Side-chain replacements in a minibinder against a Capnocytophaga DUF4286 protein

The target is a DUF4286 domain-containing protein from Capnocytophaga.

Target sequence: MYIYNLTAVIDESVFEAWQQWLAHSYLPAVNASALVDNVQIMRVLDSTERHYAIHHEISSAANLSAFLEEKIPQLLEEAAATFGEKALFFGTRLMISDKGAI

Starting binder sequence: SLDRVISRIVFEIATEFAGYMSQEEAIEFIKRLRSYLKERGEGMSPEEIARLGLEYAAREFGMDVEELYRIFDESSFYFLFN

A model of the two together, with the target as the first chain:
Amino acid sequence: MYIYNLTAVIDESVFEAWQQWLAHSYLPAVNASALVDNVQIMRVLDSTERHYAIHHEISSAANLSAFLEEKIPQLLEEAAATFGEKALFFGTRLMISDKGAI
Amino acid sequence: SLDRVISRIVFEIATEFAGYMSQEEAIEFIKRLRSYLKERGEGMSPEEIARLGLEYAAREFGMDVEELYRIFDESSFYFLFN
């Protein structure tokens, strides 16, 4: 199983609008793609900023590639158009490892 | 729009180098790179702005810029080729 983690740091001045966009545009589009099995939205507790980890569970390498090539660019373009520099993003590709296998 | 192009370029570069930085370092890198490109990118094509971004990253990480061009040619950094 693969995880795509999208890190988001959101300026306080746009945070409420970003929450609405996440709920009403981002998540519906991700779900409609049928490329992602589950999404978890987590706040980073030790940050002084509005710092989030958006955790996408993806069952195959093909779906991960499609998500990163087709959906992420569209969604991040929409975010850039709406929030500009007040919403900062970067991504990390992860694979779930067995417990104790570090 | 310049901001939209810059946001995409910054995302792709920061994502590539995220493994070399802490979360806080990556956030600061994004802010610096975005400021740099905004200052210099007016009137440039997306490809020219991307080249500036890679040159900035090469200096930041002590890498050969030609190697970065090759890496981003082989990844999903589509602005360079559209």
């Amino acid at each position: 199983m693969y995880i795509y983690n999208l890190t988001a740091v959101i300026d306080e001045s746009v945070f409420e609008a970003w929450q609405q966009w996440l709920a009403h545009s981002y998540l519906p589009a991700v779900n409609a793609s049928a490329l992602v099995d589950n999404v978890q939205i987590m706040r980073v507790l030790d940050s002084t900023e509005r710092h989030y980890a958006i955790h996408h569970e993806i069952s195959s390498a093909a779906n991960l590639s499609a998500f990163l090539e087709e959906k992420i660019p569209q969604l991040l373009e929409e975010a850039a158009a709406t929030f500009g520099e007040k919403a900062l993003f970067f991504g990390t590709r992860l694979m779930i490892s067995d417990k104790g296998a570090i | 729009s310049l901001d939209r192009v810059i946001s995409r370029i910054v995302f792709e570069i920061a994502t590539e180098f995220a493994g070399y930085m802490s979360q806080e370092e990556a956030i600061e890198f994004i802010k610096r790179l975005r400021s740099y490109l905004k200052e210099r990118g007016e009137g440039m094509s997306p490809e020219e702005i991307a080249r500036l971004g890679l040159e900035y990253a090469a200096r930041e990480f002590g890498m050969d810029v030609e190697e970065l061009y090759r890496i981003f040619d082989e990844s999903s950094f589509y602005f360079l080729f559209n």

All structures and outcomes here are computed, with each verdict resting on the score of a predicted interface and not on an experiment.

1. What happens when the starting binder receives I27A in helix 2 and Y78K in helix 4? Prediction: The pair is inferior by the score, so the starting design remains the current lead. A27 still touches target V9, as I27 does, and position 78 has no stable contact with either side chain. Elsewhere, binder Q23 leaves target F90, and binder R34 loses its salt bridge to target E85. Alanine may offer too little hydrophobic surface, but this step cannot separate the two replacements.

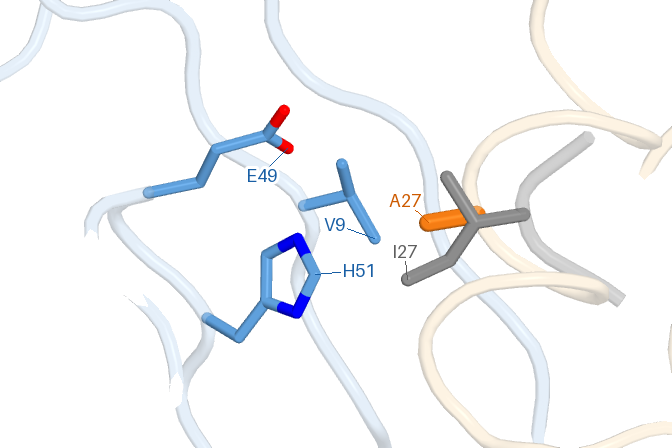
I27A near target V9, E49 and H51, with the old side chain in gray, the new one in orange and target residues in blue. In every panel, a dashed line is a polar contact in that particular model; only those that persist from model to model count as bonds in the text.

2. How does T15L, in binder helix 1, compare with the current lead? Prediction: It is a far poorer predicted binder and is dropped. T15 rests against target G91 and hydrogen bonds to its backbone. Leucine is larger and has no hydroxyl for that bond, which may explain the loss, although the variant cannot be placed reliably enough to read its contacts.

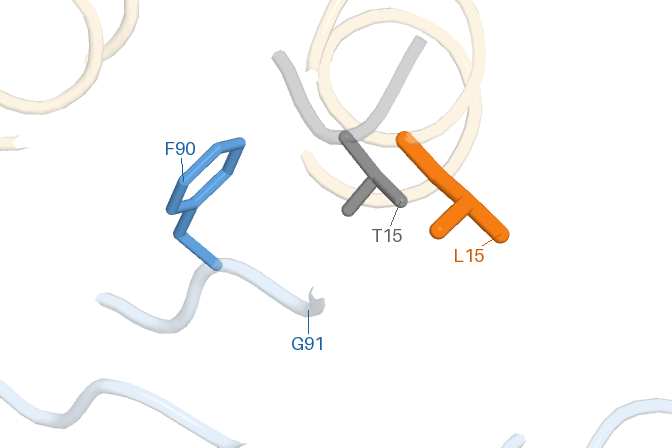
T15L shown with target F90 and G91.

3. What does D3T do near the start of binder helix 1? Prediction: The predicted effect is positive, and T3 joins the current lead. D3 has no lasting contact with the target, whereas T3 sits against target G84. A small, neutral side chain probably approaches a loop glycine more easily than a carboxylate does. The gain comes despite the loss of the salt bridge between binder R34 and target E85.

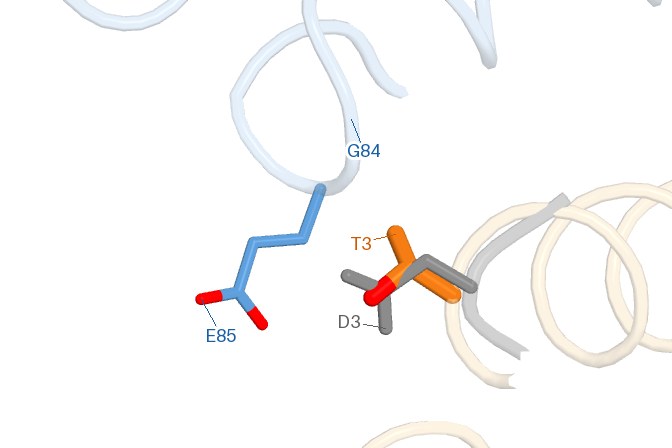
D3T shown with target G84 and E85.

4. How does predicted affinity respond to R8Y in binder helix 1? Prediction: Predicted affinity is lower, and R8 stays. Arginine and tyrosine both lie against target P73, and in the variant binder F79 reaches that proline too. Aromatic rings often stack well on proline, so these contacts do not explain the decline.

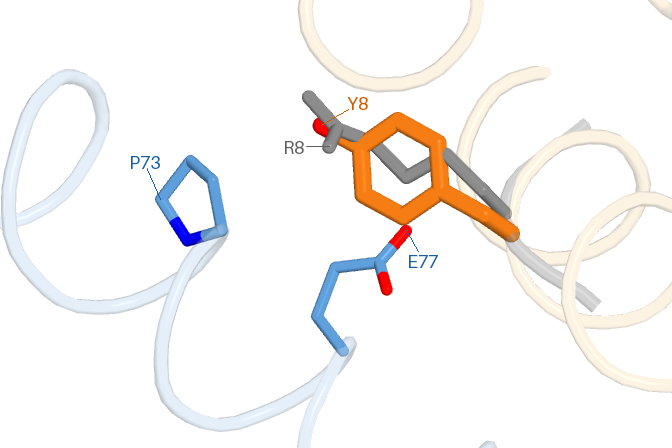
R8Y shown with target P73 and E77.

5. What does T15L do in helix 1 now that the binder carries T3? Prediction: It is far inferior by the score and is again discarded. The hydrogen bond to the backbone of target G91 disappears, and L15 only grazes target G91 and R93. Binder A14 settles against target F90 without making up the difference. This strand backbone appears to need a short, polar partner.

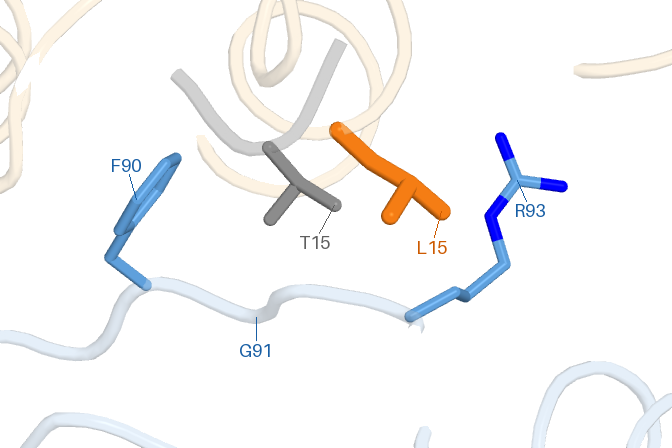
T15L shown with target F90, G91 and R93.

6. What follows from enlarging the neighbouring binder residue with A14I? Prediction: The predicted effect is strongly negative, so alanine is retained. A14 only brushes target F90, while I14 presses against it, but binder T15 stops packing against target G91. The branched side chain plausibly props helix 1 away from the strand, gaining a contact at the expense of a more useful one.

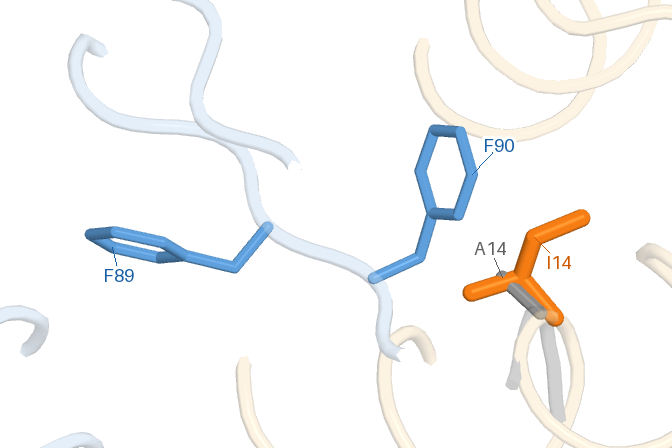
A14I shown with target F89 and F90.

7. How does the binder fare with R8F in helix 1? Prediction: The variant is a poorer predicted binder than the current lead and is set aside. F8 keeps the contact with target P73, and binder F79 joins it there, while binder R4 loses its contact with target A80. Since tyrosine and phenylalanine both lower the score, the tyrosine hydroxyl is unlikely to be the cause in step 4. Arginine's charge or flexibility may be what suits this position.

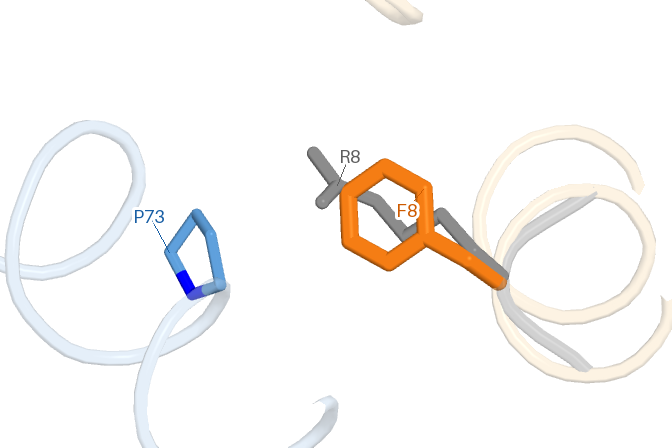
R8F shown with target P73.

8. What is the effect of Q23D in binder helix 2? Prediction: Predicted affinity is higher, and D23 is carried forward alongside T3. In the preceding lead, Q23 hydrogen bonds to target T7 and touches target F90. D23 gives up that bond, keeps F90 and adds target H51. A short, acidic side chain may pair well with the histidine ring, though the modelled contact is packing and not a salt bridge.

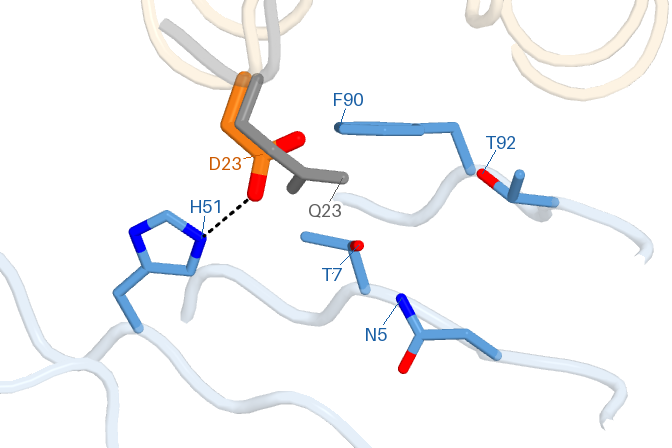
Q23D shown with target N5, T7, H51, F90 and T92.

9. Where does F81L, in binder helix 4, leave the design? Prediction: It is about level by the score, and the current lead keeps F81. Neither side chain has a persistent contact with the target, which fits the indifference to exchanging one hydrophobic residue for another here.

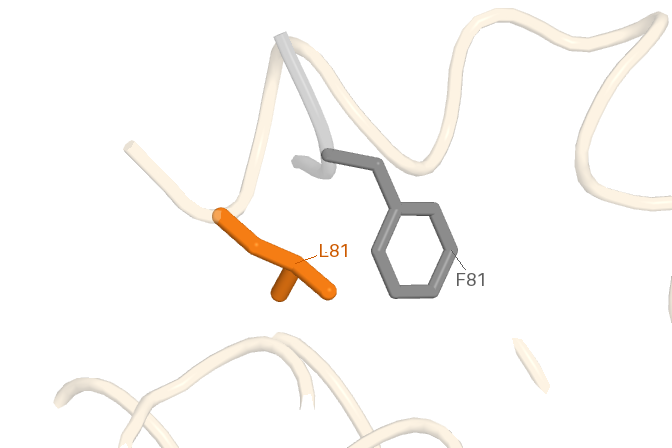
F81L, with the old binder laid onto the new pose and no target residue close enough to draw.

10. What happens when F11I and T15E enter binder helix 1 together? Prediction: Predicted affinity is far lower, and neither is kept. In the current lead, F11 nestles among target L6, I72, L76, F89 and F90, while T15 bonds to the backbone of target G91. The variant has no dependable pose. Isoleucine may underfill the hydrophobic patch, and glutamate may be too long and charged for the strand, but their shares of the loss are unknown.

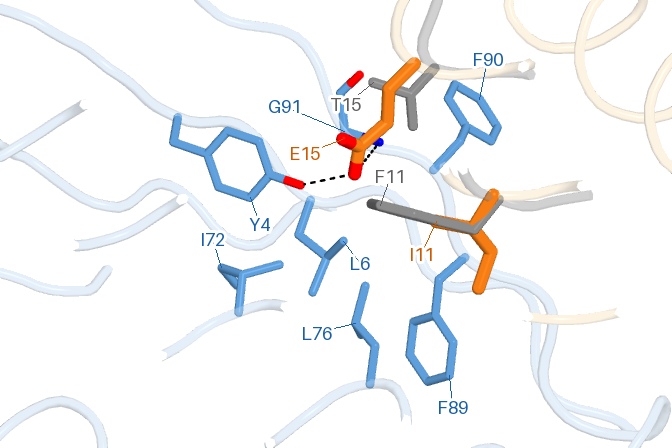
F11I and T15E shown with target Y4, L6, I72, L76, F89, F90 and G91.

11. How does the binder respond to S22T, in the loop before helix 2, combined with R34Y within that helix? Prediction: The pair is superior by the score, and both enter the current lead. Position 22 makes no steady contact before or after. R34 only leans on target E85, whereas Y34 lies against target E85 and L88 and hydrogen bonds to the E85 backbone. Nearby, binder I27 gains target H51, binder I27 and K31 leave target L88, and binder D23 leaves target F90. Tyrosine's ring and hydroxyl seem suited to this mix of hydrophobic surface and backbone, but neither replacement is tested alone, so the gain belongs to the pair.

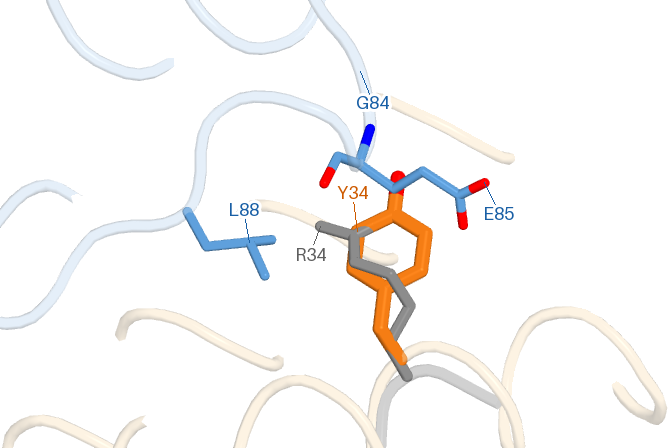
R34Y shown with target G84, E85 and L88.

12. What does the charge reversal E28K do in binder helix 2? Prediction: The predicted effect is neutral, and E28 remains. Neither glutamate nor lysine holds a stable contact with the target, and binder I30 loses its contact with target F90 in the variant. Target E49 is nearby, but placing an opposite charge in its vicinity is apparently not enough to help.

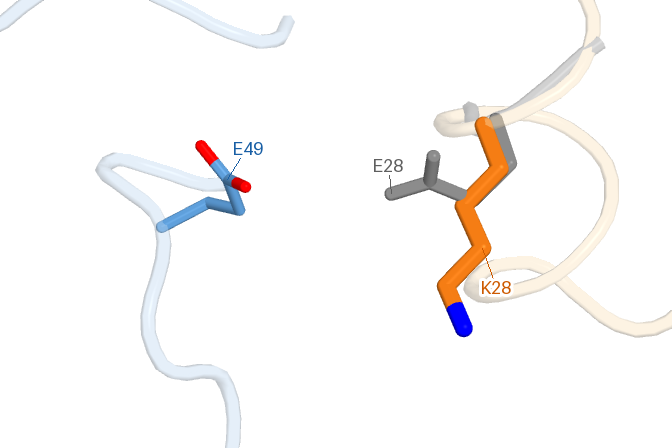
E28K shown with target E49.

13. What is the result of F11K alone in binder helix 1? Prediction: This is a much poorer predicted binder, so F11 is preserved. The ring contacts target I72, L76, F89 and F90, of which lysine retains only L76. Binder T3 also comes away from target G84, and binder I30 from target F90. A slender, charged chain probably cannot fill this hydrophobic site, and burying its charge would be costly.

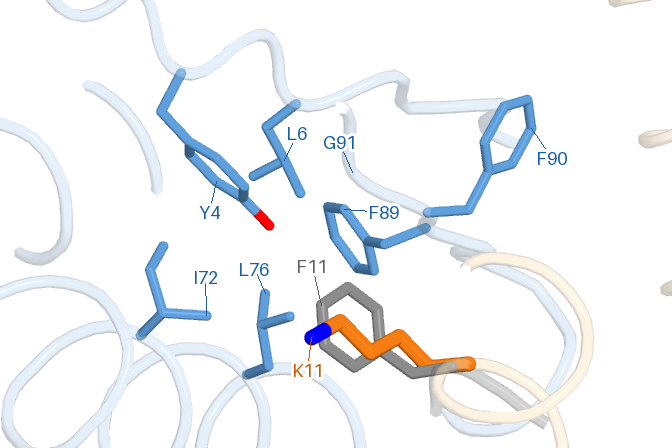
F11K shown with target Y4, L6, I72, L76, F89, F90 and G91.

14. How does F79V in binder helix 4 affect the design? Prediction: Predicted affinity is essentially unchanged, and the replacement is not adopted. Although F79 reaches target P73 when binder position 8 is aromatic, it has no lasting target contact in the current lead, and neither does V79. The ring seems to contribute little to this interface.

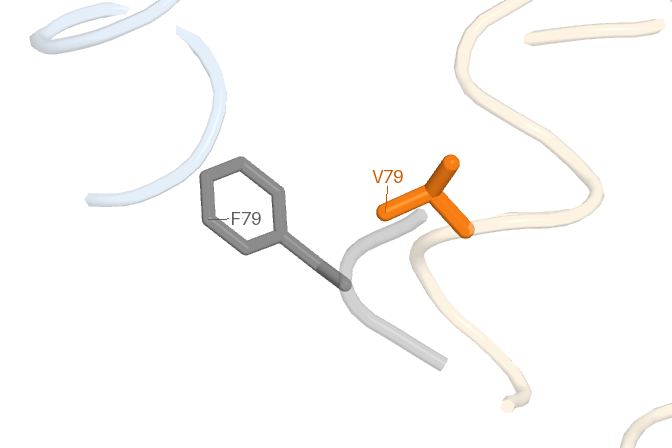
F79V, with the old binder overlaid on the new pose and no target residue within drawing range.

15. What comes of K38R in binder helix 2? Prediction: The two designs are comparable predicted binders, and K38 stays. Lysine and arginine each form a salt bridge with target E85, suggesting that either long, positively charged side chain can serve here.

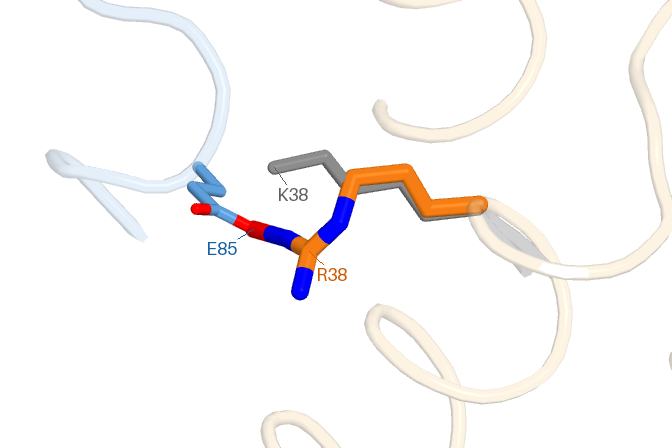
K38R shown with target E85.

16. How does I30M in binder helix 2 compare with the current lead? Prediction: It is a better predicted binder, and M30 is adopted. I30 lies against target L88 and F90, and methionine keeps both while also reaching target F89. Its longer, unbranched chain likely follows this hydrophobic stretch of strand more closely.

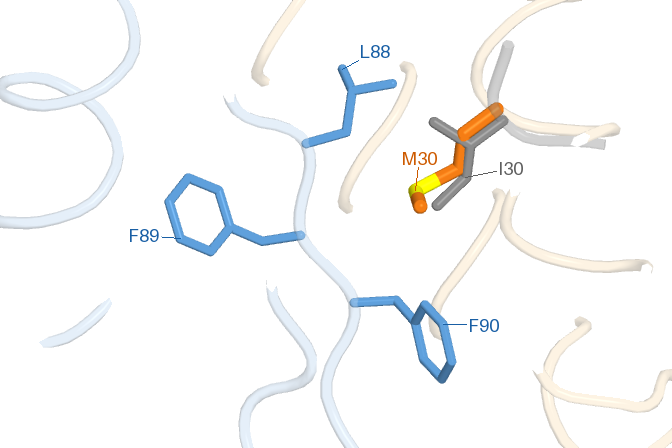
I30M shown with target L88, F89 and F90.

17. What does T15S do in binder helix 1? Prediction: The variant is about equal by the score, and T15 is retained. Serine preserves the hydrogen bond to the backbone of target G91 but loses threonine's packing there. Set beside the large losses with leucine, this suggests that a hydroxyl on a small side chain matters more than threonine's methyl group.

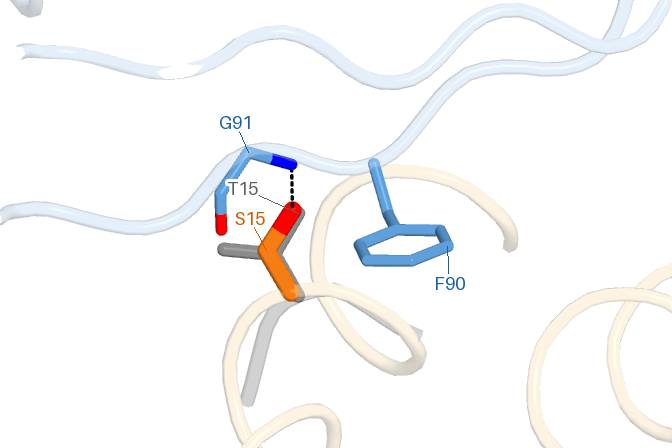
T15S shown with target F90 and G91.

18. What is the effect of E16Y in binder helix 1? Prediction: The predicted effect is negligible, and the current lead stands. Neither glutamate nor tyrosine engages the target steadily, so the added ring presumably has nothing there to rest on, even though it sits next to binder T15.

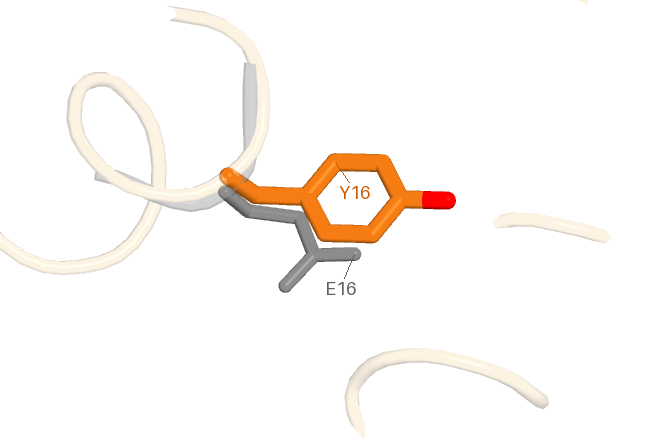
E16Y, with no target residue near enough to be drawn.

The best design overall is the one from step 16, carrying D3T, S22T, Q23D, I30M and R34Y. It is far superior to the starting design by the score, and its interface is predicted with confidence.

Final binder sequence: SLTRVISRIVFEIATEFAGYMTDEEAIEFMKRLYSYLKERGEGMSPEEIARLGLEYAAREFGMDVEELYRIFDESSFYFLFN

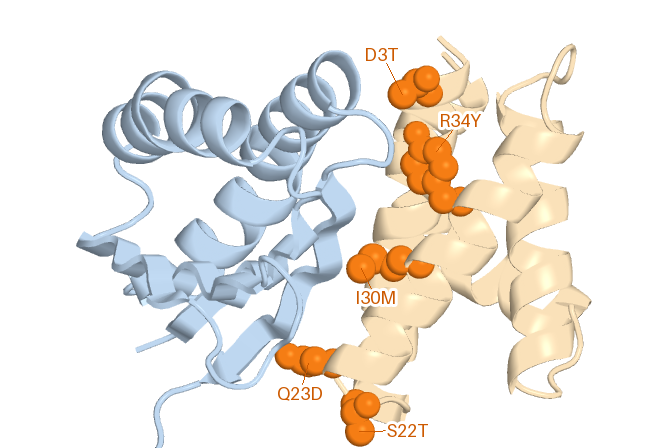
The whole final complex, with the target in pale blue, the binder in pale orange and side chains that differ from the start as orange spheres.

The predictions favor a binder that covers the hydrophobic target strand from L88 to F90 and hydrogen bonds to the backbone on either side of it. On binder helix 1, that means a large hydrophobic ring at position 11, set among target I72, L76, F89 and F90, and threonine or serine at 15 for the backbone of target G91. Binder A18 and A26 lie against target F90, while binder R4 forms a salt bridge with target E77 and binder S7 touches target A80. Threonine is preferred to aspartate at binder position 3, although its contact with target G84 is not among those of the final model.

On binder helix 2, the predictions favor aspartate at 23 beside target H51 and a flexible hydrophobic chain at 30 along target L88, F89 and F90. Binder I27 covers target V9 and H51, and binder Y34 combines packing with a bond to the backbone of target E85, though both positions are tested only in paired replacements. Positive charges at binder positions 31 and 38 meet target E49 and E85, respectively.

The binder changes to avoid, by these predictions, are lysine at 11, a bulky residue such as isoleucine at 14, leucine in place of the small hydroxyl side chain at 15, and aromatic rings in place of R8. The replacements tried at binder positions 16, 28, 79 and 81 make little difference. An added contact is no guarantee of higher predicted affinity, especially when it disturbs the fit of binder T15 against the target strand.